Scientist: Which surface of the target does this binder cover?

Colleague: An exposed strand and the helices beside it, on an Imm8 family immunity protein from an unclassified Bartonella. The 64-residue minibinder pairs its first strand with that target strand. All structures and binding effects here are computed, not measured.

Scientist: The target sequence is MPKKYTKLISKQLEIKGFHCSDIDNIEKWKPLDNCVFYSLDMYIGYRGEDGSDIYSVMIATREGIAQLKHNNLNRPYKIILIEKYSWQKVKDIIQNILSNAKQIISQIDAQLYLCQYFSWEYEGMINR

The starting binder is QTKFNIIVYEGGKQYAFTIFYDPKTKEAELIKVILIDGDKNDDPDDEELQKLFEEVVEIILKAN

Predicted complex (target, then binder):
Amino acid sequence: MPKKYTKLISKQLEIKGFHCSDIDNIEKWKPLDNCVFYSLDMYIGYRGEDGSDIYSVMIATREGIAQLKHNNLNRPYKIILIEKYSWQKVKDIIQNILSNAKQIISQIDAQLYLCQYFSWEYEGMINR
Amino acid sequence: QTKFNIIVYEGGKQYAFTIFYDPKTKEAELIKVILIDGDKNDDPDDEELQKLFEEVVEIILKAN
């Protein structure tokens, strides 16, 4: 009984929503050309549970990444680089990252996995 | 020194690069690469990895 149900105890990561401060209605936004560069906020929680944490990642194309300035030396840049921009591609890439998470049992497991690819809202905070 | 974690989608595969970049010397150092493969388990050979790393470094250099 116990070993089979270890995977049933493991939680599945789920995106609860997307937000972009600079672009209203990011899911319907269509750029004028392939020069794309923006920060995407993701509300990530567990399937079947309320609540989420905010993670972010920069979305860029080769043409758009030139807008990045090397000014933030305290934190790593987290970037998803896409050859040809579409919202569906952004979603597909992020969902693939979440689906490759294995054995997420605790919040710490989730944080450690997600922080490999995204910036966590409270990353670097010391009790505030 | 600036740290980059860059996810690249190429040839149906997702790669996660960890790179240290020194903007003063314009030098990049590959620290780590992970293949995030939902559908395939193939690791890139050394030649494929080197080519992809060089493309990523070129992109970082364009980020003034």
């Amino acid at each position: 009984m116990p070993k089979k149900y270890t995977k049933l105890i493991s939680k599945q990561l789920e995106i609860k929503g997307f937000h972009c401060s600079d672009i209203d209605n990011i899911e319907k936004w269509k750029p004028l050309d392939n020069c794309v560069f923006y920060s995407l906020d993701m509300y990530i929680g567990y399937r079947g549970e309320d609540g989420s944490d905010i993670y972010s990642v920069m979305i860029a194309t080769r043409e758009g990444i030139a807008q990045l300035k090397h000014n933030n030396l305290n934190r790593p840049y987290k970037i998803i680089l896409i050859e040809k921009y579409s919202w569906q591609k952004v979603k597909d890439i992020i969902q693939n990252i979440l689906s490759n998470a294995k054995q997420i049992i605790s919040q710490i497991d989730a944080q450690l996995y997600l922080c490999q690819y995204f910036s966590w809202e409270y990353e670097g905070m010391i009790n505030r | 020194q600036t740290k980059f974690n860059i996810i690249v989608y190429e040839g149906g595969k997702q790669y996660a690069f960890t790179i240290f970049y020194d903007p003063k010397t314009k030098e990049a150092e590959l620290i780590k690469v992970i293949l995030i493969d939902g559908d395939k388990n193939d690791d890139p050979d050394d030649e494929e990895l080197q080519k992809l790393f060089e493309e990523v470094v070129e992109i970082i250099l364009k980020a003034n």

The first trial puts glutamate in place of Asp37, which grazes target Asn100, and phenylalanine in place of Ile59, a helix residue against target Arg62, Ile65 and Leu81. Worth it?

Colleague: Probably not; binding is predicted to fall sharply, and no reliable pose emerges. The ring may be too bulky, but the two substitutions cannot be separated.

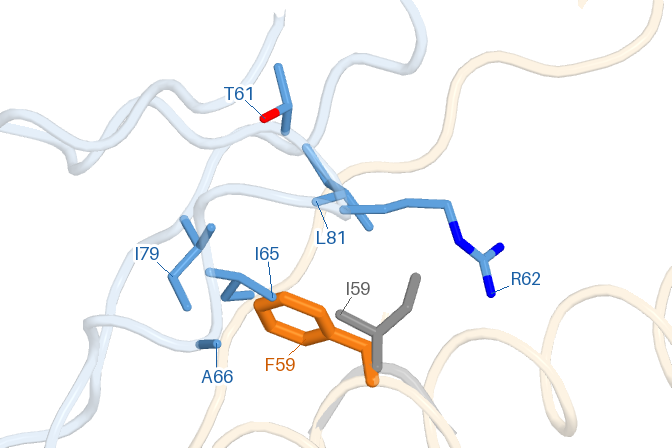
Phenylalanine (orange) in place of Ile59 (gray), overlaid on the earlier pose near target Arg62, Ile65 and Leu81 (blue). Each close-up shows one of several predicted models, with close polar atoms joined by dashes; the text goes by what most predictions agree on, which may be fewer bonds.

Scientist: Ile36, in the binder's third strand, touches target Asn100 and Tyr117, while its helix residue Ala63 meets target Leu68 and His70. Is affinity gained or lost with leucine and tyrosine in their respective places?

Colleague: Likely lost. Leu36 makes only glancing contact, while Tyr63 reaches target Phe37, Leu73 and Pro76. The binder shifts and loses a backbone hydrogen bond to target Tyr77, which may contribute.

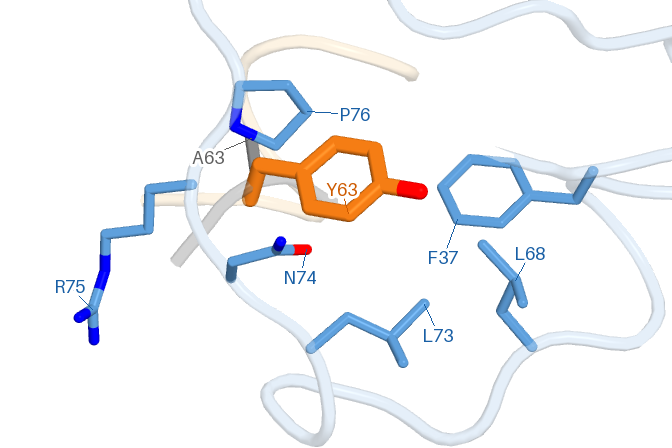
Tyrosine in place of Ala63 near target Phe37, Leu73 and Pro76, with the old binder overlaid on the new pose.

Scientist: Phe4, in the binder's first strand, rests against target Leu68, Tyr77 and Ile79. Does tyrosine in its place make the binder less effective?

Colleague: Yes, less effective, by prediction. With no dependable pose, the added hydroxyl's role is unclear.

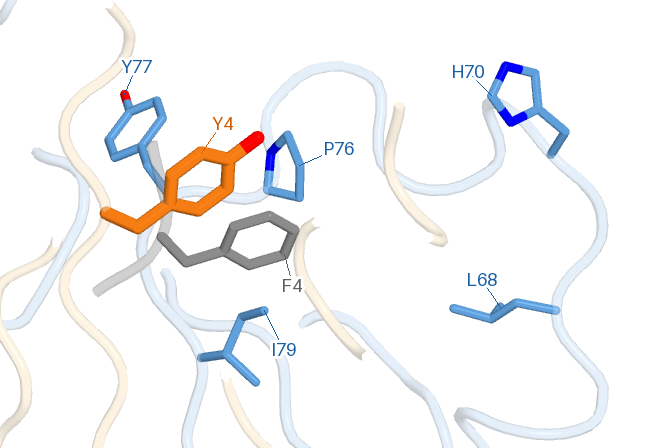
Tyrosine in place of Phe4, near target Leu68, Tyr77 and Ile79.

Scientist: With leucine in place of that same Phe4, would you call the binder stronger or weaker?

Colleague: Much weaker in the prediction, and its placement is uncertain. Leucine is hydrophobic too, but perhaps cannot replace a broad, flat ring.

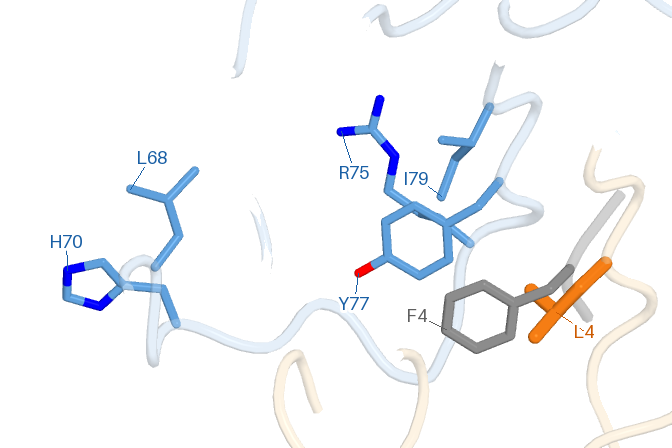
Leucine in place of Phe4, near target Leu68, Tyr77 and Ile79.

Scientist: Lys62, on the binder's helix, brushes target Ala66. Does glutamate in its place keep, gain or lose binding?

Colleague: It is expected to keep it. Glutamate forms a salt bridge with target Arg62, but exposed charge pairs often gain little against water. Lysine stays.

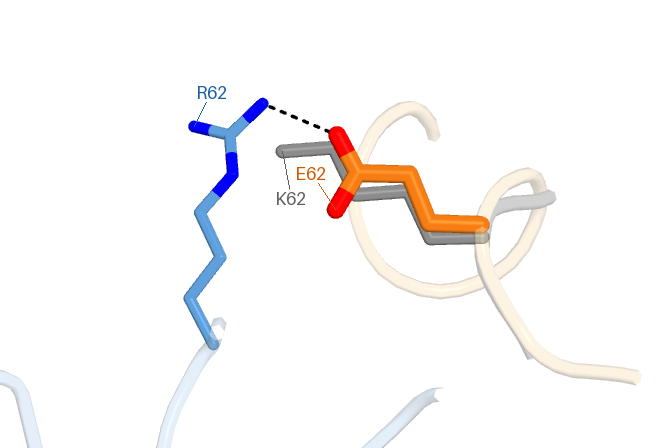
Glutamate in place of binder Lys62, beside target Arg62.

Scientist: Back at the ring against target Leu68, Tyr77 and Ile79, is methionine in place of Phe4 stronger or weaker than the incumbent?

Colleague: Predicted weaker, with no trustworthy pose. A flexible chain may fit less well than a ring. The starting design remains the incumbent.

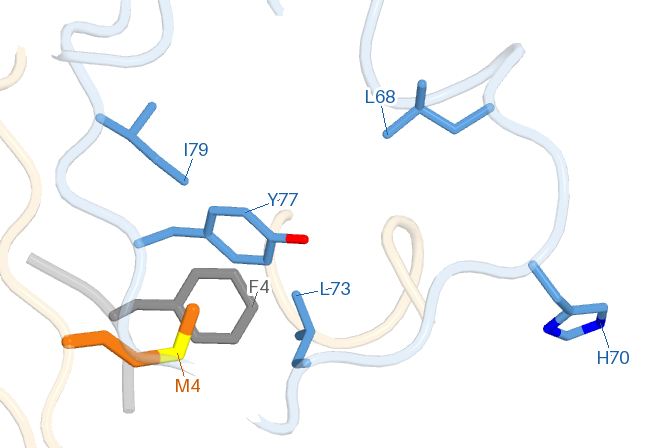
Methionine in place of Phe4, near target Leu68, Tyr77 and Ile79.

Scientist: Binder Asn5 pairs its backbone with target Tyr77 and Ile79 and touches Lys78. Is threonine in its place worthwhile?

Colleague: Probably, yes. A gain is predicted, and this becomes the incumbent. Those contacts persist, so the reason may be that threonine, branched near the backbone, favors a strand shape.

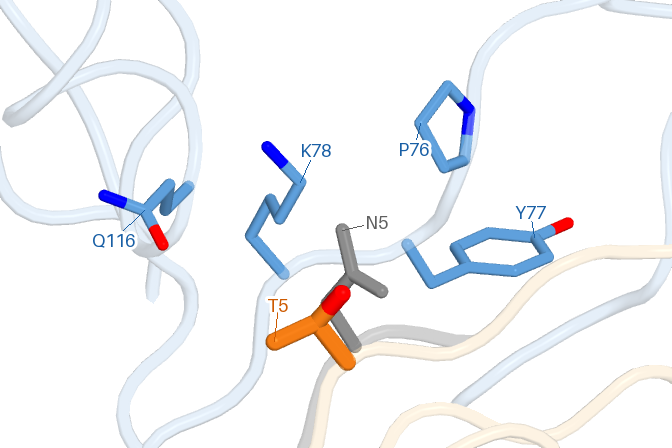
Threonine in place of Asn5, near target Tyr77 and Lys78.

Scientist: Next come leucine in place of both Lys3 and Val8, alanine in place of Phe4, and histidine in place of Ala63. Together the old residues touch target Leu68, Tyr77, Ile79 and Leu81. Is affinity likely to rise or fall?

Colleague: A steep fall is predicted. Leu8 keeps its contact and His63 meets target Ile65 and Ile79, but Leu3 loses its backbone pairing and Ala4 retains only target Tyr77. A loosened strand end is plausible, though no substitution is isolated.

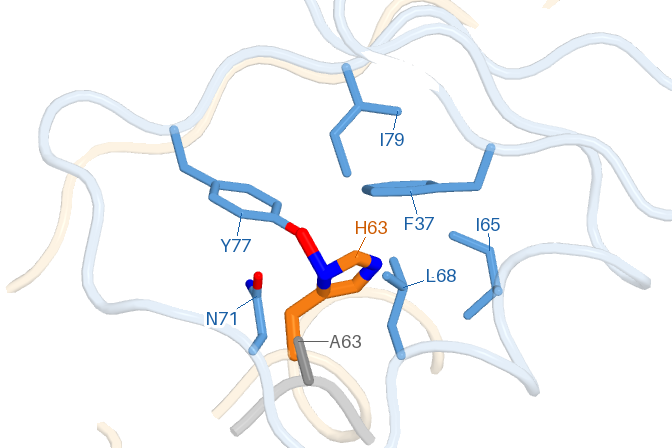
Histidine in place of Ala63 near target Ile65 and Ile79, with the old binder overlaid on the new pose.

Scientist: The incumbent's Phe4 still touches target Leu68, Tyr77 and Ile79. Does tyrosine in its place make this binder less effective?

Colleague: No, it is predicted to be more effective, and is carried forward. Tyr4 lies against target Tyr77 and Ile79, and binder Lys62 gains target Ile65. Only Thr5 distinguishes this from the earlier tyrosine variant, so that neighbor may help seat the ring.

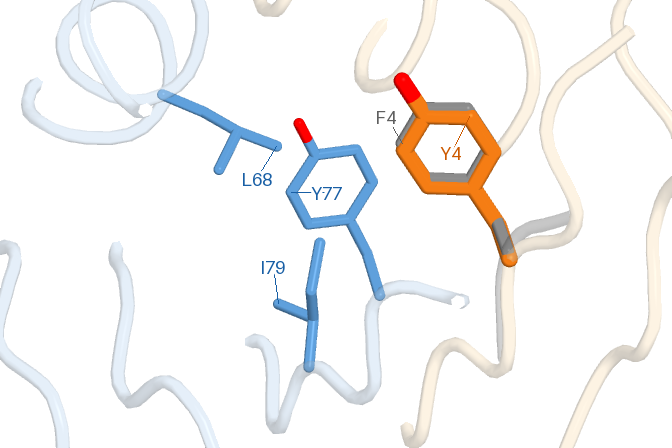
Tyrosine in place of Phe4, beside target Leu68, Tyr77 and Ile79.

Scientist: With glutamine in place of Lys62, which now leans on target Ile65, would the binder be stronger or weaker?

Colleague: Weaker, as modelled. Glutamine only skims that target helix, and binder Lys3 loses its backbone bond to target Tyr77. Either loss could matter.

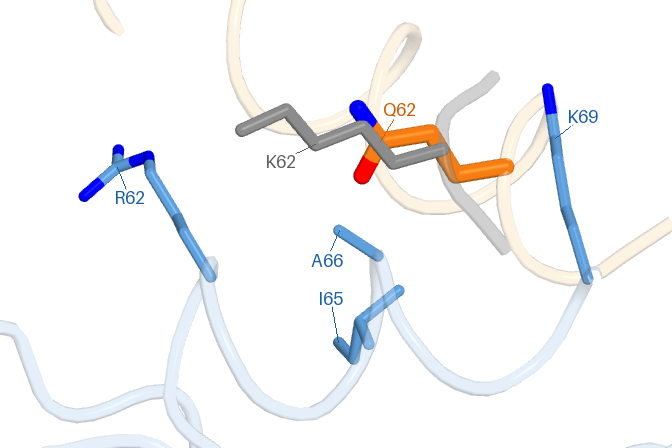
Glutamine in place of Lys62, near target Arg62, Ile65, Ala66 and Lys69.

Scientist: Should glutamine in place of Ile59, against target Arg62, Ile65 and Leu81, keep, gain or lose binding?

Colleague: A loss is expected. Glutamine hydrogen-bonds to target Arg62 but gives up Ile65 and Leu81, suggesting this patch prefers a hydrocarbon side chain.

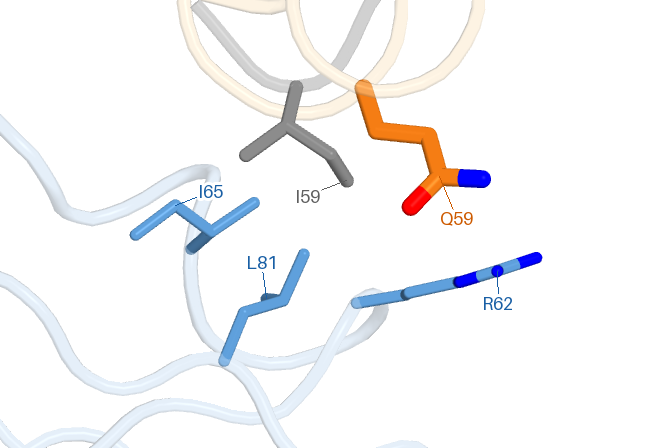
Glutamine in place of Ile59, near target Arg62, Ile65 and Leu81.

Scientist: Binder Val8 touches target Leu81, and binder Ile36 touches target Ile97, Asn100 and Tyr117. Is alanine in place of both stronger or weaker than the incumbent?

Colleague: Far weaker, by prediction. Both alanines hardly reach the target. Lost hydrophobic packing is the likely cause, with each position's share unknown.

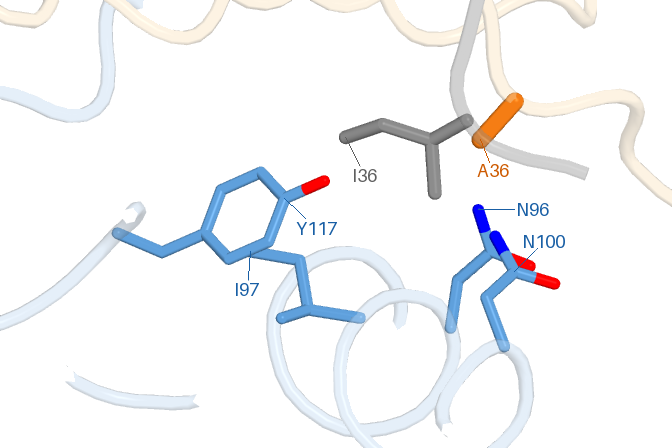
Alanine in place of Ile36, near target Ile97, Asn100 and Tyr117.

Scientist: Gln14, in the binder's second strand, touches and hydrogen-bonds to target Ile93 and Asn96. Is isoleucine in its place worth it?

Colleague: Probably, yes; predicted binding improves, giving a new incumbent. Ile14 touches both residues without the hydrogen bonds. A nonpolar, strand-favoring side chain may better suit target Ile93.

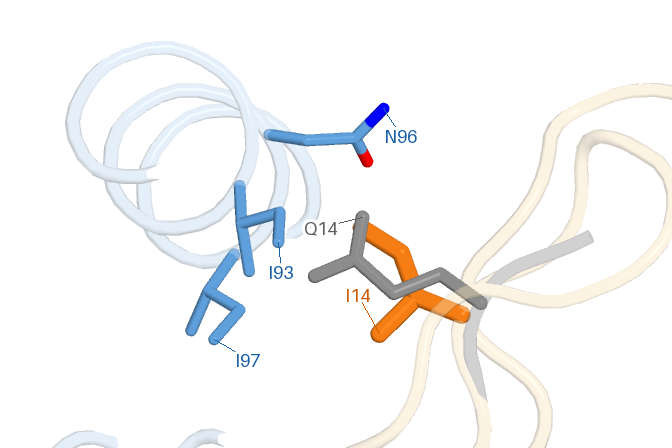
Isoleucine in place of Gln14, near target Ile93 and Asn96.

Scientist: Binder Ile7 pairs with target Ile79 and Leu81 and nestles against Ile80, Ile97 and Tyr117. Does valine in its place gain or lose affinity?

Colleague: It is predicted to lose. Valine keeps those partners, but the binder shifts, and its Lys3, Tyr4 and Ala16 each lose a contact. Isoleucine's extra carbon may help set the pose.

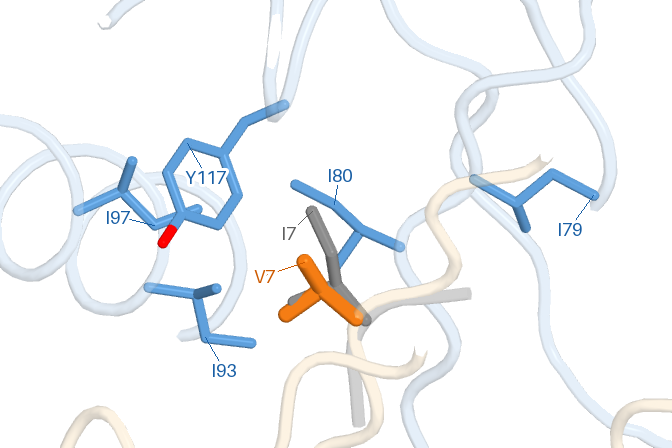
Valine in place of Ile7, near target Ile80, Ile97 and Tyr117.

Scientist: Does leucine in place of Lys62, against target Ile65, make the binder less effective?

Colleague: No; about equally effective, as computed. Leucine touches target Ile65 and Ala66, but binder Ala63 leaves target Leu68, perhaps offsetting that. The incumbent stands.

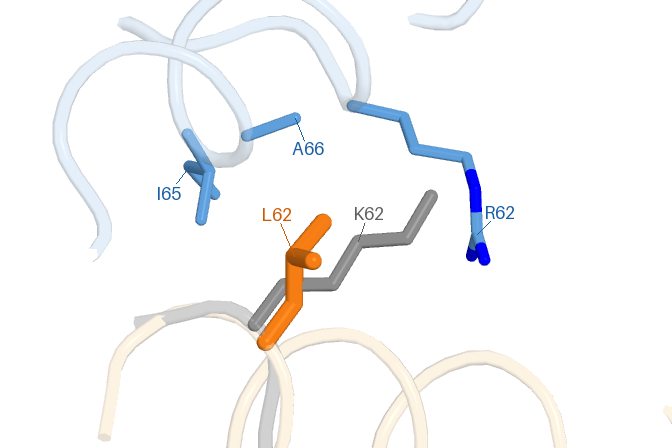
Leucine in place of Lys62, near target Ile65 and Ala66.

Scientist: Binder Thr2 touches target Tyr77 and hydrogen-bonds to the backbone of Leu73. Asp45, in a binder loop, has no lasting contact. With isoleucine in place of Thr2 and serine in place of Asp45, stronger or weaker?

Colleague: Predicted stronger, and both are kept. Ile2 lies against target His70, Leu73 and Tyr77, and binder Tyr4 gains a hydrogen bond to that histidine. The added packing may help, but neither substitution is tested alone.

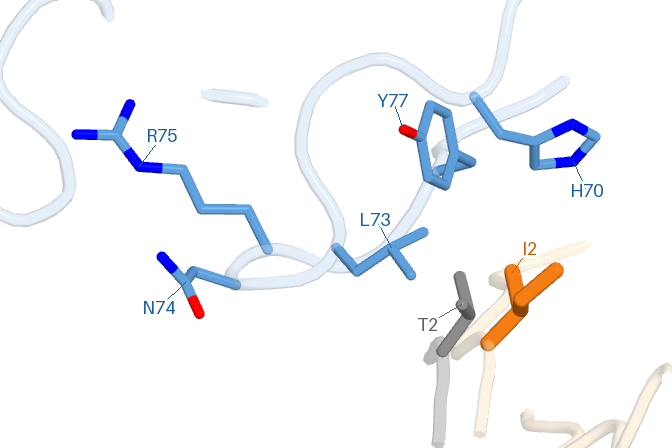
Isoleucine in place of Thr2, near target His70, Leu73 and Tyr77.

Scientist: Now take glutamine in place of Lys3, by target Pro76 and Tyr77; valine in place of Tyr9, on target Lys89 and Ile93; leucine in place of loop residue Gly38, grazing target Asn96; and valine in place of Ile59, on target Arg62, Ile65 and Leu81. Is binding kept, gained or lost?

Colleague: A gain is expected, and all four enter the incumbent. Gln3 and Val59 keep their partners, Val9 retains target Ile93, and Leu38 settles against target Asn96. Binder Ile34 also reaches target Gln116, and binder Glu55 forms a salt bridge with target Arg62. Broader coverage may explain it, but the credit belongs to the set.

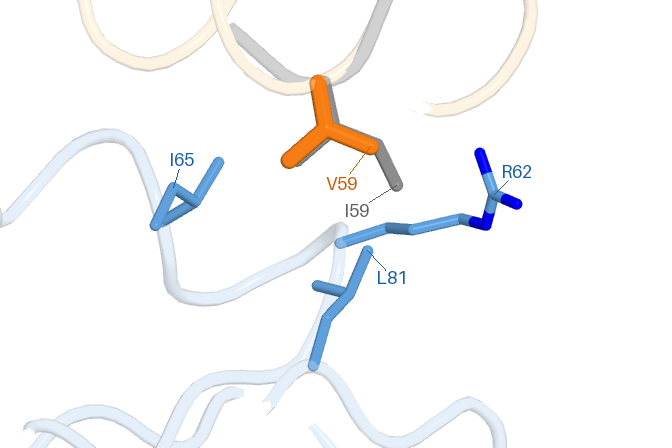
Valine in place of Ile59, near target Arg62, Ile65 and Leu81.

Scientist: Is phenylalanine in place of Val9, on target Ile93, stronger or weaker than the incumbent?

Colleague: Neither; it is predicted to be about on par. The ring finds no additional partner, which may be why. Valine stays.

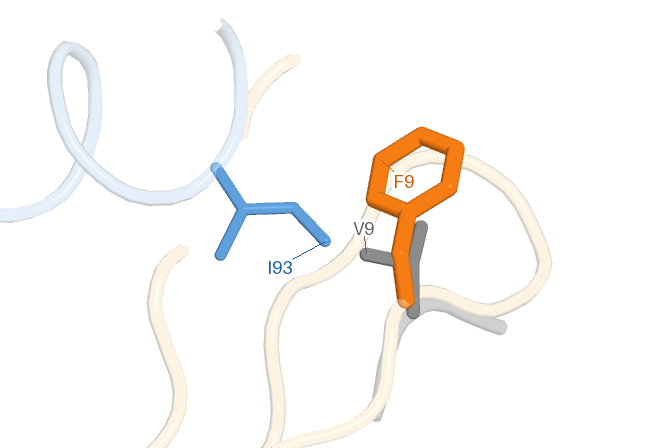
Phenylalanine in place of Val9, beside target Ile93.

Scientist: Which design is best overall?

Colleague: That incumbent, predicted to bind far better than the start, with a confidently modelled interface. It carries Ile2, Gln3, Tyr4, Thr5, Val9, Ile14, Leu38, Ser45 and Val59: QIQYTIIVVEGGKIYAFTIFYDPKTKEAELIKVILIDLDKNDDPSDEELQKLFEEVVEVILKAN

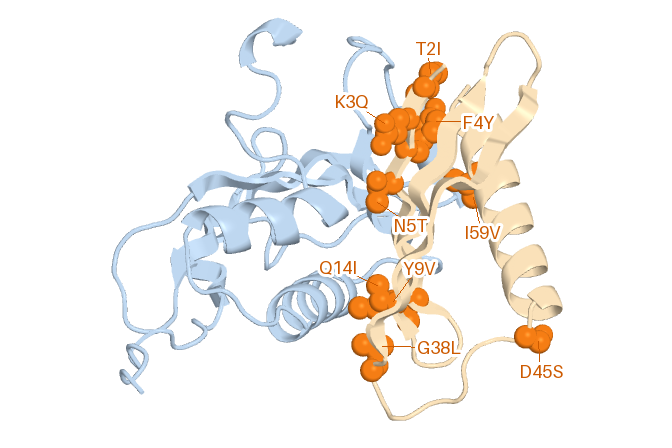
The final complex, with the target pale blue, the binder pale orange and substituted side chains as orange spheres.

Scientist: What does this target want from a binder?

Colleague: The predictions favor a strand whose positions 3, 5 and 7 pair with the backbone of target Tyr77, Ile79 and Leu81, with threonine at 5, isoleucine at 7 and an aromatic ring at 4, preferably tyrosine once Thr5 is present.

Around it, they favor hydrophobic side chains: binder position 14 on target Ile93, 59 on target Ile65 and Leu81, and, judging only from combined substitutions, 2, 8 and 36. Binder position 9 accepts valine or phenylalanine, and 62 accepts lysine, glutamate or leucine. They disfavor glutamine at 59 or 62, removing the ring at 4, shortening 7, and trimming 8 and 36 together to alanine.